Mutations in an antibody Fv designed against a Dabb family protein

The target is a Dabb family protein from Rhodobacterales: MIKHVVLLDLPKNYDEEELFNIMLGIEDLIQTIPGFTKFEHGPNRDFEGMSKAHAYGFICHFADEDTSRQYIVDPGHKAMGQRLVEMCNGGVKGITVIDLDLVAQKSV

The starting Fv, with its heavy chain (HC) and light chain (LC) each numbered sequentially: VH: QVQLVQSGAEVKKPGSSVKVSCKASGYDDFFYLMSWVRQAPGQGLEWMGRIDLADGDTNYAQKFQGRVTITADKSTSTAYMELSSLRSEDTAVYYCARGAIFLNYILYFEYWGQGTTVTVSS VL: QSVLTQPPSASGTPGQRVTISCSGSSSNIGRNDVNWYQQLPGTAPKLLIYDNNERARGVPDRFSGSKSGTSASLAISGLQSEDEADYYCAAWDSSTGDWVFGGGIKLTVL

Modelled complex:
Amino acid sequence: MIKHVVLLDLPKNYDEEELFNIMLGIEDLIQTIPGFTKFEHGPNRDFEGMSKAHAYGFICHFADEDTSRQYIVDPGHKAMGQRLVEMCNGGVKGITVIDLDLVAQKSV
Amino acid sequence: QVQLVQSGAEVKKPGSSVKVSCKASGYDDFFYLMSWVRQAPGQGLEWMGRIDLADGDTNYAQKFQGRVTITADKSTSTAYMELSSLRSEDTAVYYCARGAIFLNYILYFEYWGQGTTVTVSS
Amino acid sequence: QSVLTQPPSASGTPGQRVTISCSGSSSNIGRNDVNWYQQLPGTAPKLLIYDNNERARGVPDRFSGSKSGTSASLAISGLQSEDEADYYCAAWDSSTGDWVFGGGIKLTVL
């Protein structure tokens, strides 16, 4: 199971409606990419003060590596990603991508 | 390891076309953007354009728009660059280059072919 | 026709530190990351530095990159005879939609 985590360096006055529309566009890919099982997004609370530049983030839950590969080349993902690049401080540099290959899970 | 192997040297007359191939091999199941970069004798590097190997989407440098055509054959992992209406100024070494990507952005050119010398002479 | 400006040549002696400059504009270096390529005679370019200051795999730590405003620098400390090569800076140009390269600088090790 892969968690695709993305953190965004957004300007203070970013277009909140545009960001929300981009999040909806990424969420819609659940309908078209088998193995894309969950999408979560929200502001970074930065409780420990270690990520001040990254105001917002999202998590795509992928069943396996093949799902991640399909997402990466997907035209819908690329279109939404381009809109993120255009709104982030420093463009591409304002986007941090982390792909976690889960080793262990604990459920309650 | 990714390797890029290009077709051999070519000698062409002005006004003709040349088509250079670049075959990729190695461990990498991700589709990448393949770029073409040329270098005239004693000159610097000049980006010509790129192709997305997954869907065939192309982007050409303004200088070469209308003269360059970049194509790919996914079944052989081979990219092609065709340059038409050749002039003596097109005499150069032509490189294919493949790099790390993000979305449709090439971040840097990490893998380079060995180069293909194209000579345009009367 | 180089969009990025580099001096045509530089020289140093073994063990010295040399600095190679690259000057661009707000639409390329000012906005986008700078990469550096080394080209030995008769060979393809080799990635040296990416993301302004990150060394490519296998590149010695005596190579370092930096960027300030619309200018970038490549520094080579402990200069060695094998460092004799051409060096190119590169960046994406957001206004033209092209990769742009410096004209290259020939480094001679005396």

All structures and binding changes described here are computed predictions, and none has been checked by experiment.

1. Q: HC F31, in CDR-H1, rests against target V73. Would F to Y at position 31 disrupt binding? A: No, predicted binding looks undisturbed. The tyrosine makes no steady target contact, which suggests that touching V73 from here is dispensable. The starting design remains the parent, the best design so far and the basis for the next mutation.

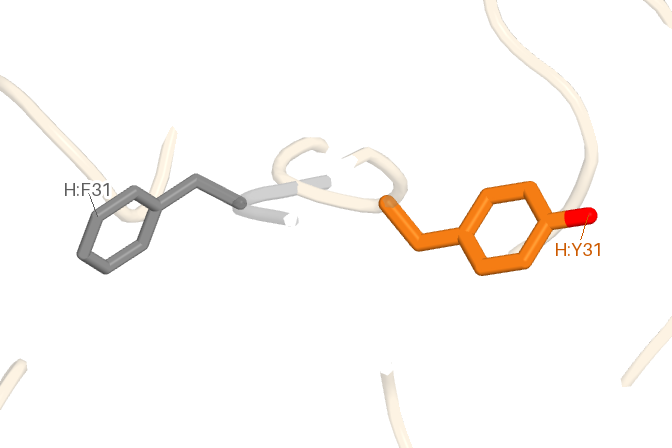
HC F to Y at position 31, with the old side chain gray and the new one orange; target residues, blue in these close-ups, are too distant to appear. Here and below, any dashes link polar atoms that lie close in one sampled model; only those that persist from model to model count as bonds in the text.

2. Q: HC D29 lies against target R69 and forms a salt bridge with it. Where does D to W at position 29 land relative to the parent? A: Below it in predicted binding, so the parent stays. The variant cannot be placed reliably on the target. A likely reason is that tryptophan adds bulk while removing the charge that complements arginine.

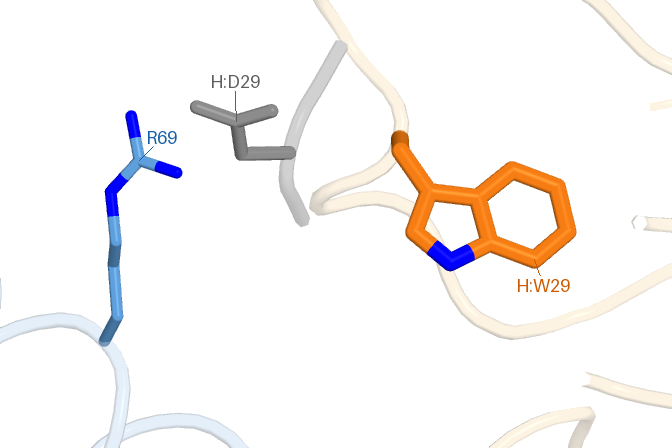
HC D to W at position 29, with target R69.

3. Q: HC I101, in CDR-H3, has no steady contact with the target. What is the call on I to V at position 101: keep, cut, or indifferent? A: Keep; predicted binding improves, and this variant becomes the parent. Valine makes no steady contact either, but CDR-H1 engages differently: HC D28 gains a salt bridge to target R69, and HC Y32 takes over from HC F31 against target V73. Trimming a methyl group may let the loops settle into a better fit.

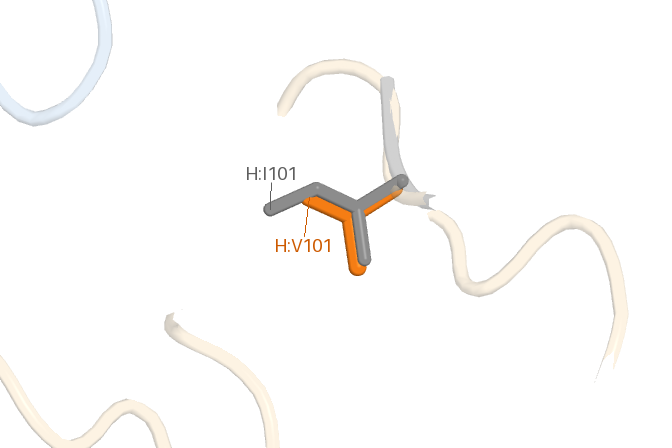
HC I to V at position 101, with no target residue near enough to draw.

4. Q: HC D28 now pairs with target R69. Should D to S at position 28 be considered a gain-of-binding mutation? A: No, its computed effect is neutral, and the parent is unchanged. Serine only grazes R69, so this salt bridge seems to add little, as is common for charge pairs exposed to water.

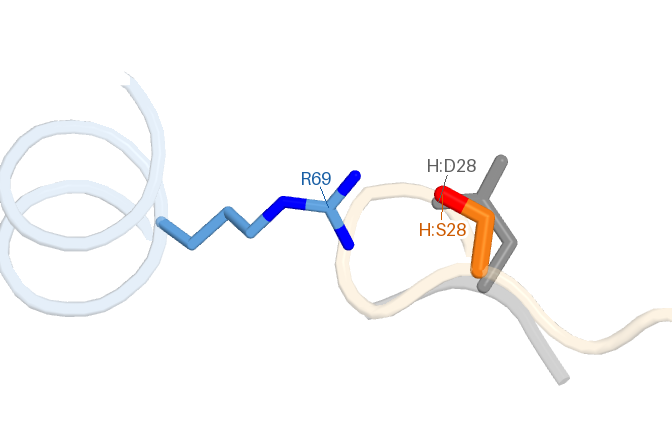
HC D to S at position 28, with target R69.

5. Q: LC N32, in CDR-L1, makes no lasting target contact. Would N to D at position 32 disrupt binding? A: No, modelled binding is about the same, and the mutation is not carried forward. Aspartate also stays out of steady contact, so its charge probably finds no partner on the target.

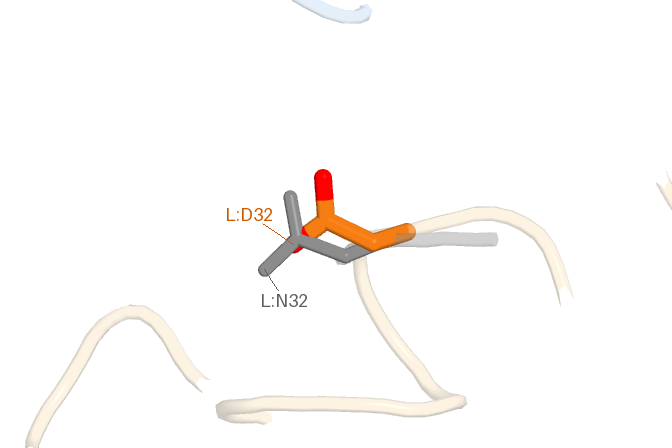
LC N to D at position 32, with no target residue close enough to show.

6. Q: HC Y105, in CDR-H3, hydrogen-bonds to target Q82 and sits against target Q82, V85 and V92. Where does Y to K at position 105 land relative to the parent? A: Far below it in the prediction, so tyrosine stays. No dependable bound structure emerges. A flexible, charged lysine is probably a poor substitute for a ring that covers the valines while the same residue bonds to the glutamine.

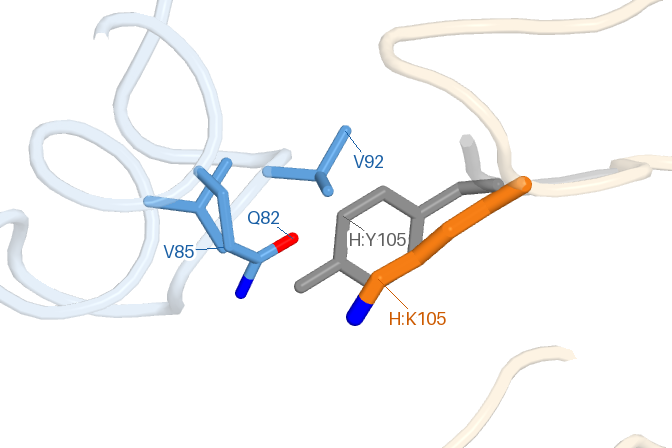
HC Y to K at position 105, with target Q82, V85 and V92.

7. Q: Take the same HC tyrosine, bonded to target Q82 and lying over target V85 and V92. Is Y to L at position 105 a keep, a cut, or indifferent? A: Cut; predicted binding worsens sharply. The pose is again uncertain. Leucine would ordinarily suit valines, so hydrophobicity alone appears insufficient. Both substitutions point to a need for tyrosine's reach, flat ring or hydrogen bond, without telling these apart.

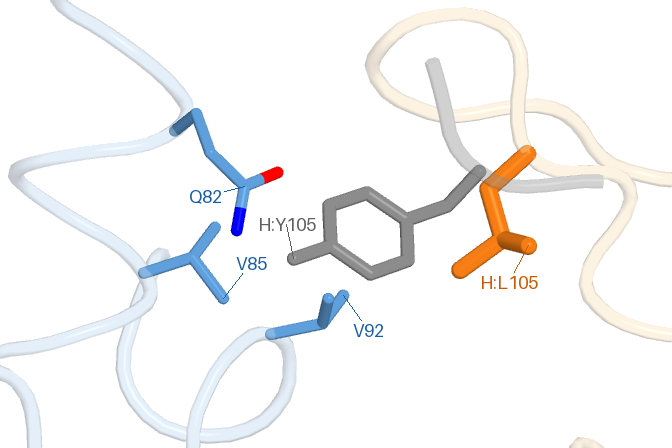
HC Y to L at position 105, with target Q82, V85 and V92.

8. Q: HC L107, further along CDR-H3, just brushes target V92. Should L to Y at position 107 count as a gain of binding? A: No, it is predicted to lose a great deal, and leucine is retained. The variant has no trustworthy pose, and so light a contact does not explain so large a loss. The bigger ring may crowd the interface or distort the loop.

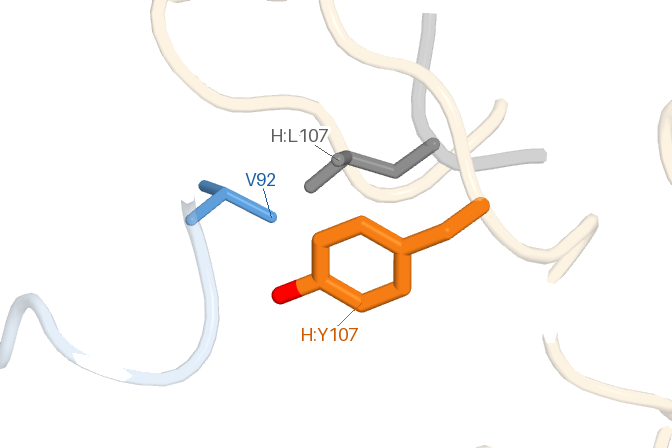
HC L to Y at position 107, with target V92.

9. Q: HC L103, in CDR-H3, nestles against H77 and G81 on a target helix. Would L to G at position 103 disrupt binding? A: Yes, computed binding is severely disrupted, and the parent stands. The new contacts cannot be assigned with confidence. Target G81 has no side chain, which probably leaves a hollow for leucine to fill. Glycine in the binder would leave that space empty and could also loosen the loop.

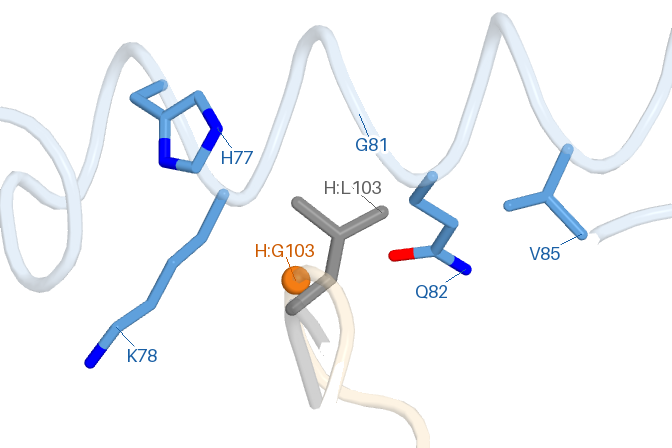
HC L to G at position 103, with target H77, K78, G81, Q82 and V85.

10. Q: HC F102 presses against target V92 and the target strand residues I95 and V97. Where does F to E at position 102 land relative to the parent? A: Far below it in predicted binding, so phenylalanine stays. No convincing pose is found. This patch is nonpolar, and glutamate would likely give up the ring's packing while paying to shed the water around its charge.

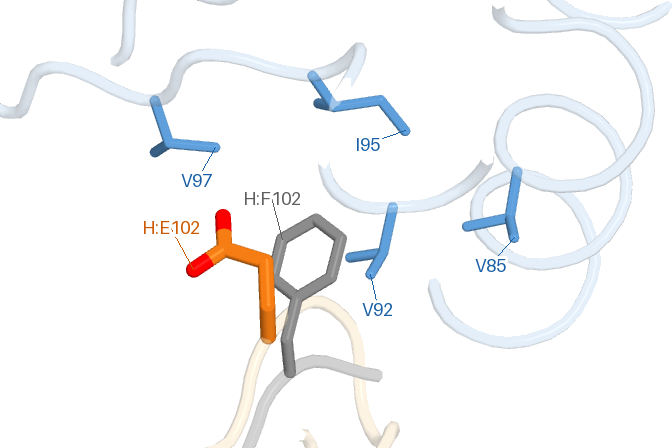
HC F to E at position 102, with target V85, V92, I95 and V97.

11. Q: In the current parent, which carries HC V101, HC F31 has no steady target contact. What is the call on F to Y at position 31 here: keep, cut, or indifferent? A: Keep; modelled binding improves, giving a new parent. Tyrosine has no steady contact either, so contacts do not explain the gain, though a hydroxyl may suit a more exposed site. The same mutation is neutral in trial 1, which suggests that its value depends on the residue at HC position 101.

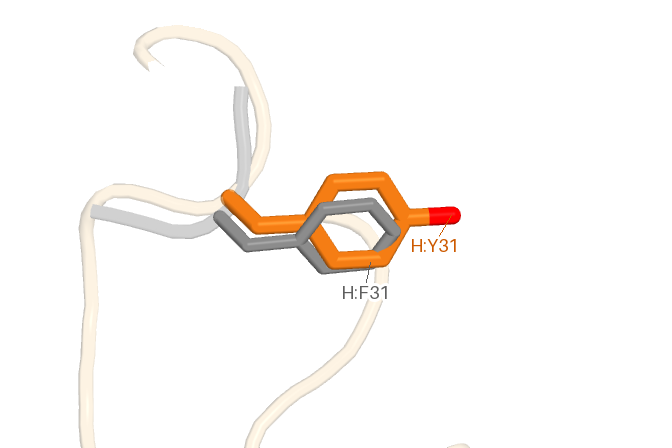
HC F to Y at position 31, with no target residue within drawing distance.

12. Q: HC D52, in CDR-H2, forms a salt bridge with target K78. Should D to L at position 52 be considered a gain-of-binding mutation? A: No, a large loss is predicted, and aspartate is kept. The variant's placement on the target is unresolved. Leucine is similar in shape but uncharged, so it probably leaves the lysine without a partner. Unlike the bridge from HC D28, this one appears to matter greatly.

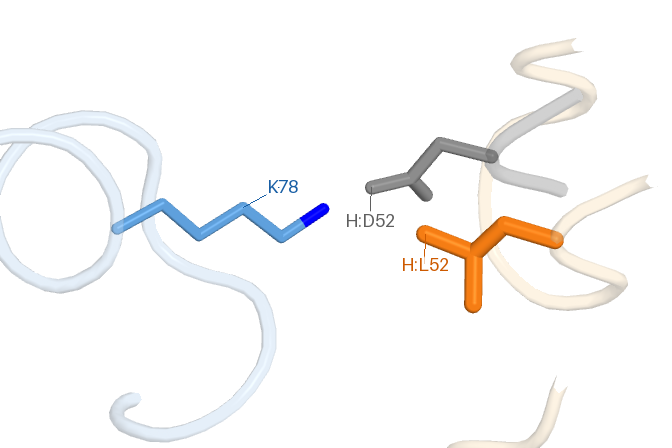
HC D to L at position 52, with target K78.

13. Q: HC Y32, in CDR-H1, now leans on target I72, V73 and K78. Would Y to D at position 32 disrupt binding? A: Yes, binding is expected to weaken, and the parent stays. Aspartate holds no steady contact, even with the oppositely charged K78, and HC L103 loses touch with target H77. A short, charged side chain is probably unable to cover the nonpolar I72 and V73.

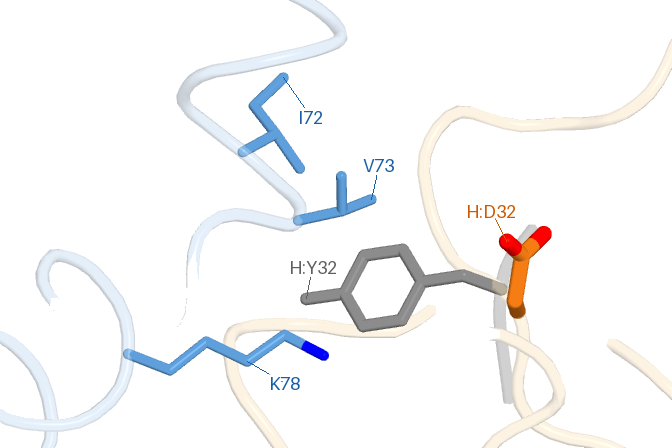
HC Y to D at position 32, with target I72, V73 and K78.

14. Q: LC W99, in CDR-L3, has no persistent contact with the target. Where does W to Y at position 99 land relative to the parent? A: Far above it in predicted binding, and it becomes the parent. Tyrosine also lacks steady contact, and HC L103 no longer touches target H77, so the contacts leave the gain unexplained. This part of CDR-L3 often adjoins the HC loops, and a smaller ring might support them better.

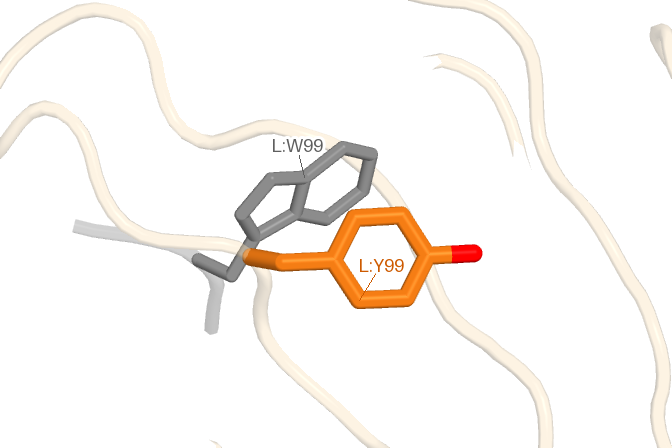
LC W to Y at position 99, with no target residue near enough to draw.

15. Q: In this parent, HC Y32 covers target I72 and V73. Is Y to A at position 32 a keep, a cut, or indifferent? A: Cut; computed binding worsens greatly. Alanine makes no steady contact, and although HC Y31 now meets target I72, that apparently does not compensate. Together with the aspartate result, this suggests that losing the large ring is costly whether or not a charge is added.

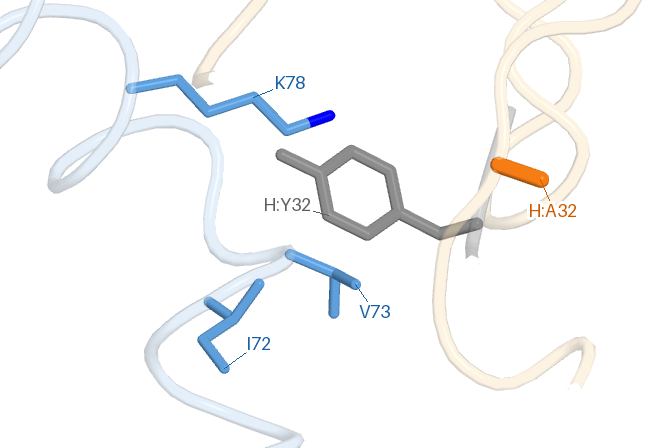
HC Y to A at position 32, with target I72, V73 and K78.

The best design overall comes from trial 14 and is predicted to bind far better than the start. It combines HC I to V at position 101, HC F to Y at position 31 and LC W to Y at position 99.

Its sequence: VH: QVQLVQSGAEVKKPGSSVKVSCKASGYDDFYYLMSWVRQAPGQGLEWMGRIDLADGDTNYAQKFQGRVTITADKSTSTAYMELSSLRSEDTAVYYCARGAVFLNYILYFEYWGQGTTVTVSS VL: QSVLTQPPSASGTPGQRVTISCSGSSSNIGRNDVNWYQQLPGTAPKLLIYDNNERARGVPDRFSGSKSGTSASLAISGLQSEDEADYYCAAWDSSTGDYVFGGGIKLTVL

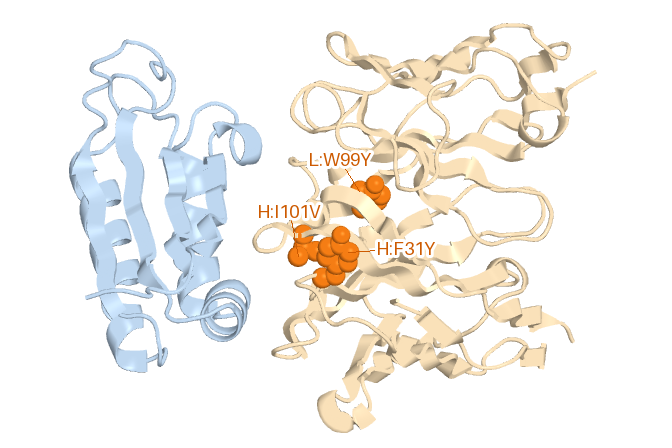
The final complex, with the target pale blue, the binder pale orange and the side chains that differ from the start as orange spheres.

Against this target, the predictions favor an interface centred on large CDR-H3 side chains: HC F102 on the nonpolar patch of target V92, I95 and V97, HC L103 against target K78 and G81, and HC Y105 over target V85 and V92 with a hydrogen bond to target Q82. They also favor an aromatic ring at HC position 32 for target I72 and V73, and an acid at HC position 52 for target K78.

The confidently modelled final interface also places HC F30 against target R69 and I72, HC A54 against target V73, and LC D33 in a salt bridge with target K93, although no trial tests these positions. Away from direct contact, the predictions prefer HC V101, HC Y31 alongside it, and especially LC Y99.

They disfavor replacing the contacting rings with charged or smaller side chains, stripping HC L103 to glycine, making HC D52 nonpolar, and putting bulky aromatics at HC positions 29 or 107. The charge changes tried at HC position 28 and LC position 32 make little predicted difference.